Mutating an antibody Fv against a Paenibacillaceae protein

The target is the large polyvalent protein associated domain-containing protein of Paenibacillaceae, possibly just one domain of it.

Target sequence: MADKRWSYNPKPVKLGATDKSRLEAAVKQAVTASPELTQRVHRVEVKAGRIYLYCLHEQFGWDDPEAQFIKPLIEGKYAEFPMARITLFDTHGDKCEAAFQRHTGQWVSLYEGNVTECLGFIEEDNQWFL

Starting Fv, numbered sequentially along each chain: VH: EVQLQQSGPVLVKPGASVKISCKASGYTSSSYIIHWVRQSNGKSLEWIGRIFSKSGSTSYKHNFKDKASLTVDKSSSTAYMELHSLTSEDSAVYYCARPLFRYWGQGTTLTVSS VL: QAVVTQESALTTSPGETVTLTCRSSTGAVTESHRANWVQEKPDHLFTGLIAGTEERFPGVPARFSGSLIGDKAALTITGAQTEDEAIYFCALQHDVLNVFGGGTKLTVL

Computed backbone of the complex, before any changes:
């Protein structure tokens, strides 16, 4: 009855400090080894079972002295945005999802794979991960 | 524009193995993922598996794990699917596709007949 | 052993709104299934329409939209056109695997 309405809803894995550091280093290395990702990724962050890739976008009105920005601009003209998120469902990164963030702030999951496959999907896809 | 060009139709006897190719062009990235799907009886689709070009990493649907072997040749941007121990039930049109199934190859017809 | 189920056939008319559905045997379809919608036109011409439940690929007409309705993924064609006559497949992602539905033959008369 009510149990027929339960659905697939996996939760992010809880990462210990050692696994968090290992994954962050591995992802940073993979980004550095990829000319495509190096051009797009400004910062990598691992928190709460997720890997965030941040990019920079030039802000409209960066040269307007009356403009007010929520945060100081990077290099005088850029704001940092999360370009992609990989959520881990196990500590080894064998089951992960890749998502992009809409302008509304909503995260949309597109692809499920291991962590390496999710990075490759983000690298290959130039429609959502800009 | 991404294009996937597959090898031509194949006619073989039961028990044979075959290798189907899928040449990718128009990619702007050094890495890509190729999915394989078959269509039987002109209607139903079955996902077979996928391969990641950079590492050669594969994932298969369970019932295809012993039937199909996916490989890639990075130098020619060509993915391959080898099908083993063929039976008449393997007769189908086999497709390669990009992730999320946006773009598909033209299909390779496999006929397994005595 | 997930089974993905779609209507086998639907008929509509030009200008009408039609909704195709995609159900999973394992339970309600959610954003975690990342539904894909694919169009097959004559001579095995396959083209992706929707990924990630609602996201149209570039170049796909705006009359195609993806959503979740109740426990199902849905493809809605708002103002169907005669060229929309095709077979429509959904695919759901389950545990890093993909499962296709049986396809819906849409007739536009």
């Amino acid at each position: 009855m009510a149990d027929k309405r339960w659905s697939y809803n996996p939760k992010p894995v809880k990462l210990g400090a050692t696994d968090k550091s290992r994954l962050e280093a591995a992802v940073k290395q993979a980004v550095t080894a990829s000319p495509e990702l190096t051009q797009r990724v400004h910062r990598v962050e691992v928190k709460a079972g997720r890997i965030y890739l941040y990019c920079l976008h030039e802000q409209f009105g960066w040269d307007d002295p009356e403009a007010q920005f929520i945060k100081p601009l990077i290099e005088g003209k850029y704001a940092e945005f999360p370009m992609a998120r990989i959520t881990l469902f196990d500590t080894h990164g064998d089951k992960c999802e890749a998502a992009f963030q809409r302008h509304t702030g909503q995260w949309v999951s597109l692809y499920e794979g291991n962590v390496t496959e999710c990075l490759g999907f983000i690298e290959e896809d130039n429609q959502w991960f800009l | 524009e991404v294009q996937l060009q597959q090898s031509g139709p194949v006619l073989v006897k039961p028990g044979a193995s075959v290798k189907i190719s899928c040449k990718a062009s128009g990619y702007t990235s050094s890495s890509y993922i190729i999915h394989w799907v078959r269509q039987s009886n002109g209607k139903s689709l079955e996902w077979i598996g996928r391969i990641f070009s950079k590492s050669g990493s594969t994932s298969y649907k369970h019932n295809f794990k012993d039937k199909a072997s996916l490989t890639v040749d990075k130098s020619s941007s060509t993915a391959y699917m080898e099908l083993h121990s063929l039976t008449s039930e393997d007769s189908a049109v086999y497709y390669c596709a990009r992730p999320l199934f946006r773009y598909w190859g033209q299909g390779t017809t496999l006929t397994v007949s005595s | 052993q997930a089974v993905v189920t779609q209507e086998s056939a639907l008929t509509t008319s030009p200008g009408e709104t039609v909704t195709l559905t995609c159900r999973s045997s394992t339970g309600a379809v959610t954003e975690s299934h990342r539904a894909n919608w694919v169009q097959e036109k004559p001579d095995h011409l396959f083209t992706g329409l929707i990924a990630g439940t609602e996201e149209r690929f570039p170049g796909v007409p705006a009359r195609f939209s993806g959503s979740l309705i109740g426990d199902k993924a849905a493809l809605t064609i708002t103002g169907a056109q005669t060229e929309d006559e095709a077979i429509y497949f959904c695919a759901l992602q389950h545990d890093v695997l993909n499962v296709f539905g049986g396809g819906t033959k849409l007739t536009v008369l």

All structures and binding effects here are computed, not measured.

Design 1 makes heavy Y27R, heavy S29N and light D95Y in the starting Fv, our first reference. The old residues respectively pack on target E124, hydrogen-bond to target E123 and form a salt bridge with target K95. Would you expect affinity to go up or down?

Result: Down, by prediction. Heavy R27 pairs with target D125, heavy N29 bonds to the target's E123 backbone, and light Y95 lies against target K95 and E112. However, heavy P99 leaves target Y111 and F121, so lost nonpolar packing may outweigh the gains.

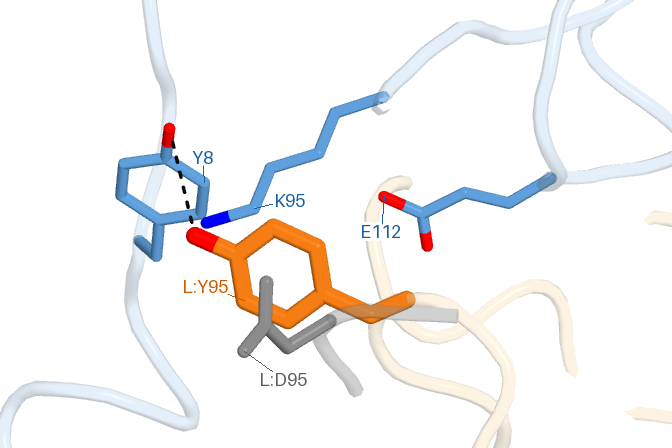
Light D95Y beside target Y8, K95 and E112, with the old side chain gray, the new one orange and target residues blue. These views use one predicted model apiece and draw its polar contacts as dashes; only those that persist from model to model count as bonds in the text.

Design 2 combines heavy P99R, light S32N and light D95Y. Heavy P99 rests on target Y111, F121 and E124, light S32 on target Y8, and light D95 pairs with target K95. Is the binder likely to become stickier?

Result: No, likely less sticky. Heavy R99 touches only target E124, without forming a salt bridge, although light N32 adds a bond to the target's Y8 backbone. Both designs with light Y95 lose light V96's packing on target E112, so the tyrosine may crowd its neighbor.

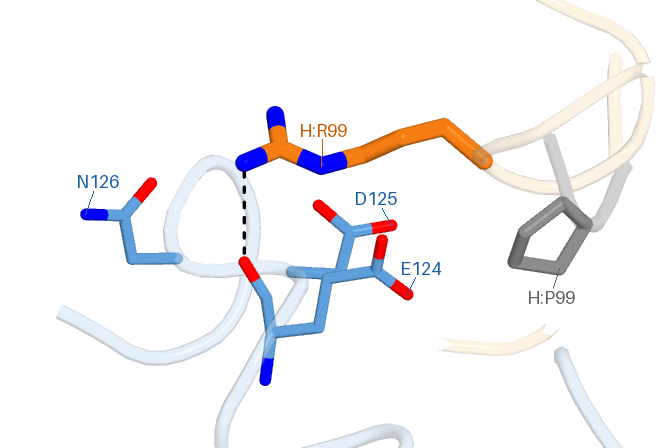
Heavy P99R near target E124, D125 and N126, with the old binder overlaid on the new pose.

Design 3 carries heavy P99L, light F57E and light N98W. Heavy P99 touches target Y111, F121 and E124, light F57 packs on target W128, and light N98 has no steady contact. Claim: this is a better predicted binder than the reference. Agree or disagree?

Result: Agree, and it becomes the reference. Heavy L99 packs on target E124 and D125, heavy L100 shifts onto target Y111, and heavy R102 gains a salt bridge to target D125. Light E57 only grazes target W128, and light W98 has no steady contact either. The resettled heavy loop may explain the gain, but no mutation is tested alone.

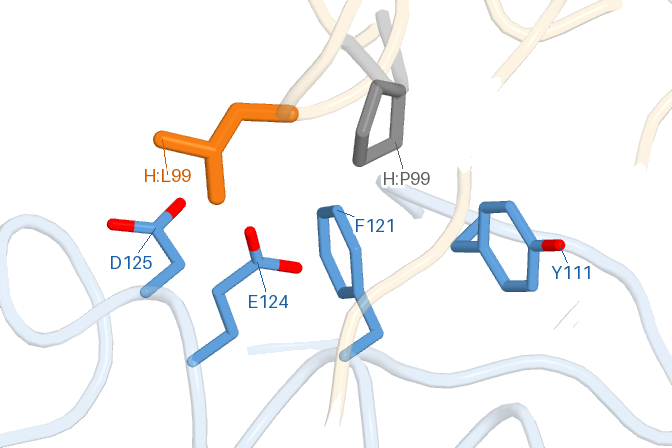
Heavy P99L among target Y111, F121, E124 and D125.

Design 4 adds heavy F52Y and light D95N. Heavy F52 lies on target T116, E117 and G120, while light D95 sits between target K95 and the like-charged E112. What is the likely effect?

Result: Likely a gain in binding, and both mutations carry forward. Heavy Y52 keeps the same packing, and heavy S57 regains a hydrogen bond to target E117. Light N95 gives up the salt bridge but may relieve repulsion from target E112 without adding bulk.

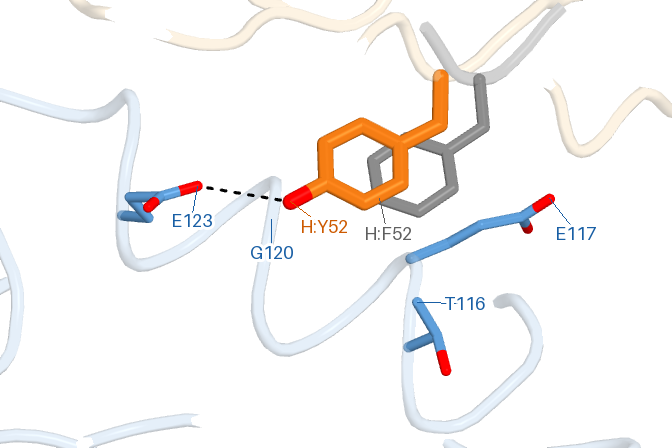
Heavy F52Y against target T116, E117, G120 and E123.

Design 5 tries heavy Y32S, S57Y and L100Y. The old residues respectively pack on target E124, hydrogen-bond to target E117, and pack on target Y111 and F121. Does predicted affinity rise or fall?

Result: It falls sharply. No reliable pose emerges, so the new contacts are unknown. One possibility is that tyrosine is too large for the leucine's seat on the two target rings.

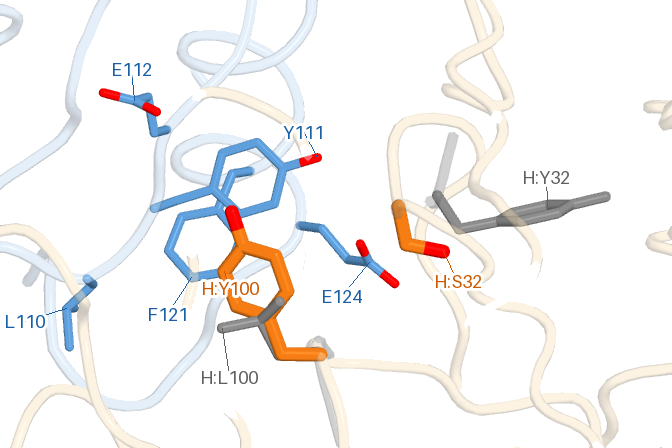
Heavy L100Y and Y32S overlaid on the earlier pose, near target L110, Y111, E112, F121 and E124.

Design 6 makes heavy R102K and light S32L, replacing a salt bridge to target D125 and packing on target Y8. Should the binder be stickier?

Result: No, it is predicted to be less sticky. Heavy K102 bonds to target Q127 instead of D125, and light L32 only brushes the stretch around target Y8. Lysine keeps the charge but may lack the reach of arginine's broad tip.

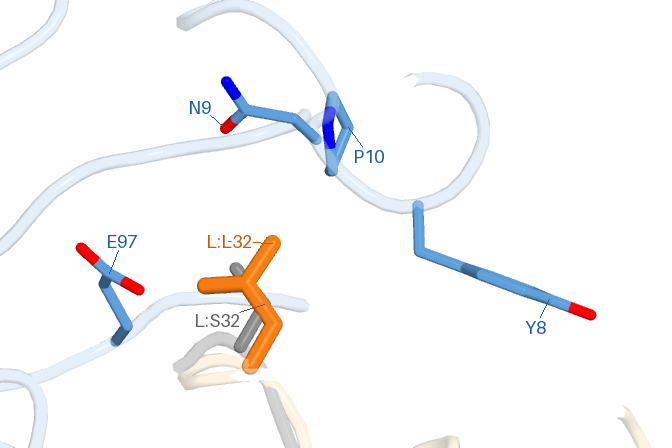
Light S32L near target Y8, N9, P10 and E97.

Design 7 introduces heavy I33W, S55Y and R98Y. Heavy I33 packs on target Y111 and F121, heavy S55 has no steady partner, and heavy R98 pairs with target E124. Claim: modelled binding improves. Do you agree?

Result: Disagree; it is modelled as far worse, with no trustworthy pose. Tryptophan may overfill the isoleucine's space, and tyrosine cannot replace arginine's charge.

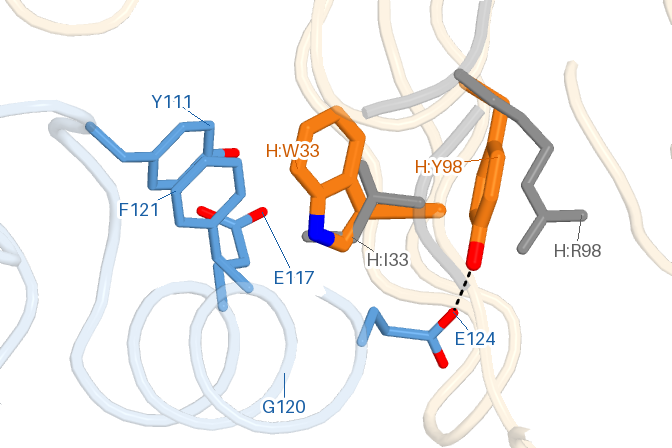
Heavy I33W and R98Y with target Y111, E117, G120, F121 and E124.

Design 8 has heavy S30R, heavy L99Y and light Q93D. The old residues respectively hydrogen-bond to target E36, pack on target E124 and bond to the target's E112 backbone. What effect do you expect?

Result: Likely a large loss in binding. The complex cannot be placed with confidence. Light D95N has just removed an acid near target E112, and light D93 may bring that repulsion back, though either larger heavy-chain residue could also interfere.

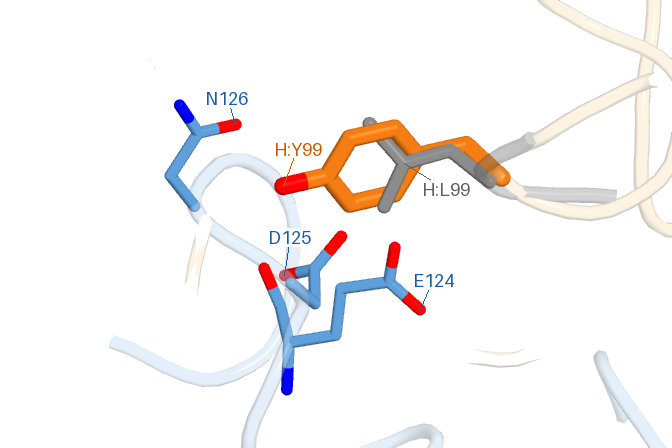
Heavy L99Y overlaid on the earlier pose, beside target E124, D125 and N126.

Design 9 pairs heavy Y32N with light E54Y. Heavy Y32 packs on target E124, and light E54 forms a salt bridge with target R102. Which way is affinity predicted to move?

Result: Neither direction, it seems, so the reference stays. Both new residues barely reach the target, while light H33 gains packing on target Y8. Either the lost contacts matter little or the gain offsets them.

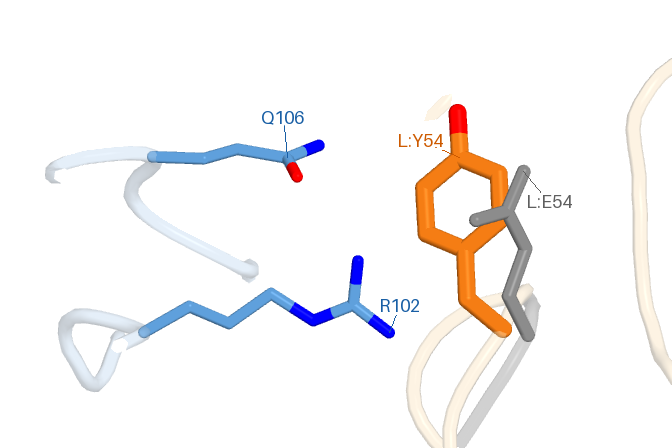
Light E54Y near target R102 and Q106.

Design 10 makes heavy S29F, heavy R102Y and light E57Q. Heavy S29 touches target E124, heavy R102 pairs with target D125, and light E57 grazes target W128. Is a stickier binder likely?

Result: No, likely far less sticky. Heavy F29 still touches target E124, but heavy Y102 has no steady partner. The pose shifts, and hydrogen bonds from heavy Y27 and S30 disappear. Losing the salt bridge and crowding the first heavy loop could both contribute.

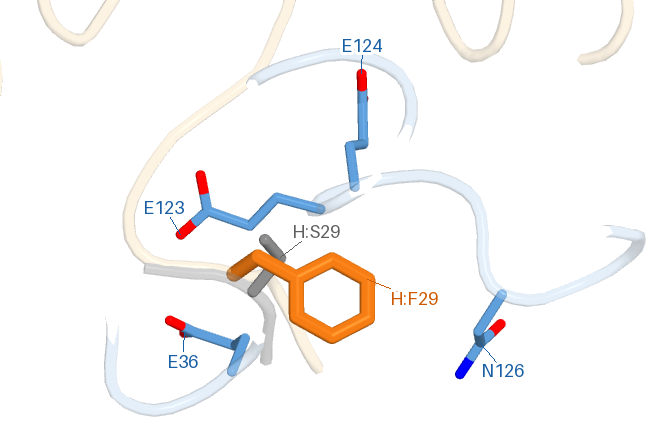
Heavy S29F with target E36, E123, E124 and N126.

Design 11 tries heavy S57H and light V96H. Heavy S57 hydrogen-bonds to target E117, while light V96 packs on target E112 and bonds to it through the backbone. Claim: this beats the reference in predicted binding. True?

Result: No, it is about equal and is not kept. Both hydrogen bonds survive, which may explain the tie, and light H96's added bond to the target's D94 backbone brings no evident benefit.

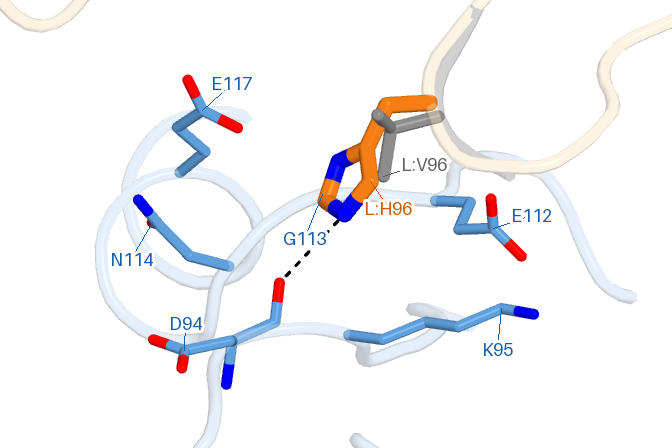
Light V96H near target D94, K95, E112, G113, N114 and E117.

Design 12 combines heavy L99M, light S32G and light V96G. The old side chains pack on target E124, Y8 and E112, respectively. What is the likely effect?

Result: Likely a gain, making this the reference. Heavy M99 stays on target E124, and light G96 keeps the backbone bond to target E112. Heavy R98 adds packing on target E124, and light E31 takes over at target Y8. Flexible methionine and the two glycines may let their neighbors settle closer.

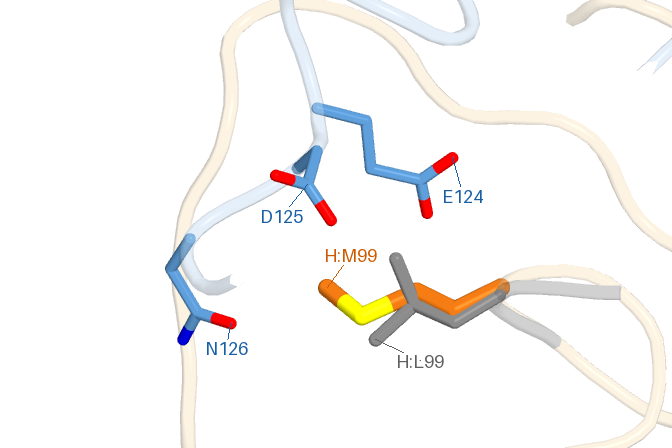
Heavy L99M beside target E124, D125 and N126.

Design 13 carries heavy S31D, Y52L and R102Y. The old residues respectively hydrogen-bond to target E123, cover target T116, E117 and G120, and pair with target D125. Would you predict higher or lower affinity?

Result: Much lower, with no dependable pose. Plausibly, the mutations together set an acid against an acid, strip a flat ring from the target helix and remove a salt bridge.

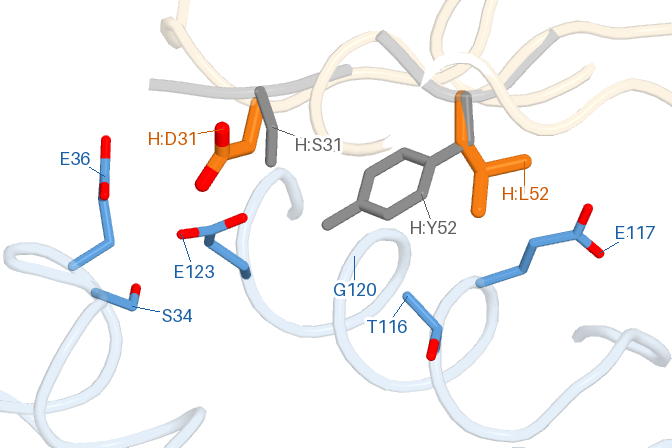
Heavy Y52L and S31D overlaid on the earlier pose, with target S34, E36, T116, E117, G120 and E123.

Design 14 makes heavy S29K, heavy Y32F and light G52Y. Heavy S29 now hydrogen-bonds to target E36, heavy Y32 packs on target E124, and light G52 skims target V108 to L110. Is this likely to be stickier?

Result: No, likely far less sticky, and the pose is uncertain. Lysine seems suited to the nearby acids, but it may not fit, and neither may a tyrosine where glycine lay against the target strand.

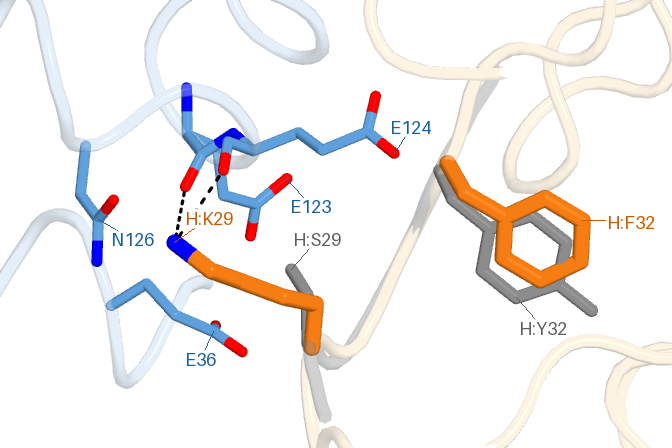
Heavy S29K and Y32F near target E36, E123, E124 and N126.

Design 15 uses heavy S30T and M99T, where serine hydrogen-bonds to target E36 and methionine packs on target E124. Claim: predicted binding improves. Agree or disagree?

Result: Disagree; it is predicted to bind worse. Heavy T99 hydrogen-bonds to target E124, but heavy T30 lets go of target E36, and heavy Y27 loses a hydrogen bond. Branched threonine may fit poorly at either site.

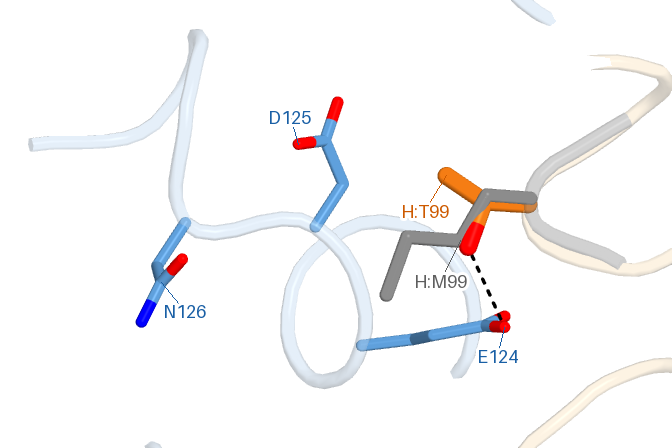
Heavy M99T beside target E124, D125 and N126.

Design 16 tries heavy R50I and S57T. Heavy R50 bonds to target Y111 and forms a salt bridge with target E117, to which heavy S57 also bonds. What do you expect?

Result: Likely no real change, and the reference stays. Heavy I50 merely packs on target E117, and heavy T57 loses contact. The contacts do not explain why this costs so little.

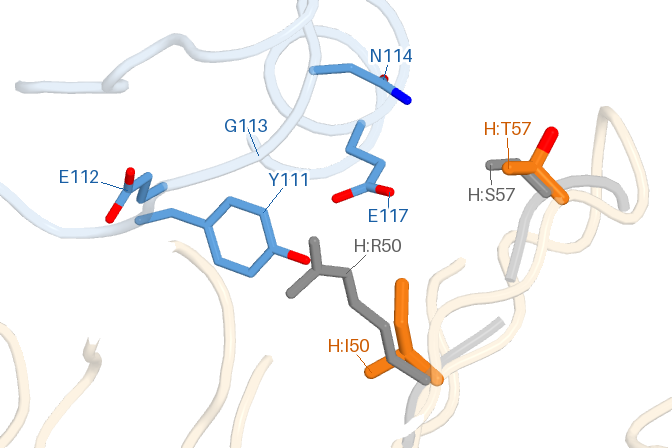
Heavy R50I and S57T with target Y111, E112, G113, N114 and E117.

Design 17 makes light T30L and E31Y. Light T30 grazes target Y8, and light E31 packs on it. Does modelled affinity go up or down?

Result: Down. Light L30 packs on target Y8, and light Y31 reaches target R5 and W6. However, heavy Y27, Y32 and I33 all lose contacts with target E124, suggesting that the added bulk tilts the Fv.

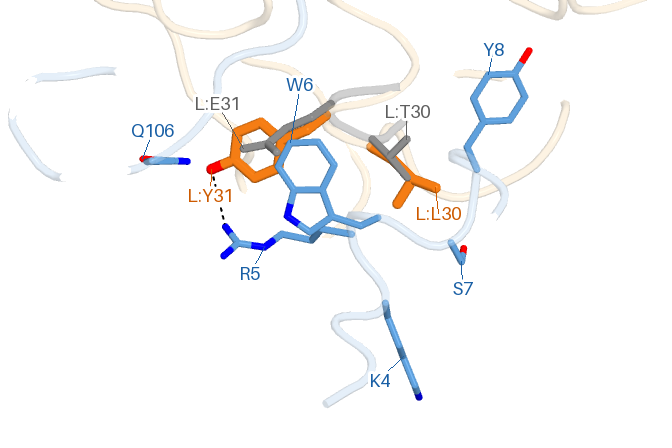
Light E31Y and T30L near target K4, R5, W6, S7, Y8 and Q106.

Design 12 is the best overall, predicted to bind far better than the start and with a confident interface. It carries heavy F52Y and P99M, with light S32G, F57E, D95N, V96G and N98W.

Final Fv: VH: EVQLQQSGPVLVKPGASVKISCKASGYTSSSYIIHWVRQSNGKSLEWIGRIYSKSGSTSYKHNFKDKASLTVDKSSSTAYMELHSLTSEDSAVYYCARMLFRYWGQGTTLTVSS VL: QAVVTQESALTTSPGETVTLTCRSSTGAVTEGHRANWVQEKPDHLFTGLIAGTEEREPGVPARFSGSLIGDKAALTITGAQTEDEAIYFCALQHNGLWVFGGGTKLTVL

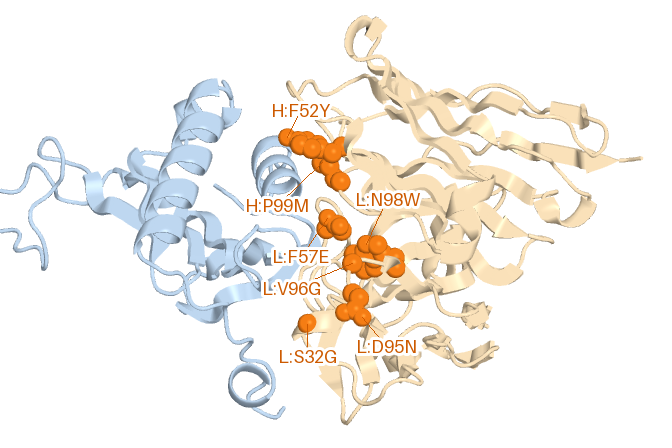
The final complex, with the target pale blue, the binder pale orange and side chains that differ from the start as orange spheres.

The predictions favor a heavy chain that meets the target's acids with arginines at 98 and 102 and small serines at 29 to 31. They favor medium nonpolar side chains at heavy 33 and 100 against target Y111 and F121, methionine or leucine at heavy 99, and a ring at heavy 52. In the light chain, R34 pairs with target E97 and E112, and E55 with target R102, though neither is tested. The favored designs have neutral asparagine at light 95 and glycines at light 32 and 96.

The predictions argue against bulky rings in place of small or snugly packed residues, new acids beside target E112 or E123, and replacing heavy R102. Because mutations are always tested in groups, each single-position preference remains an inference.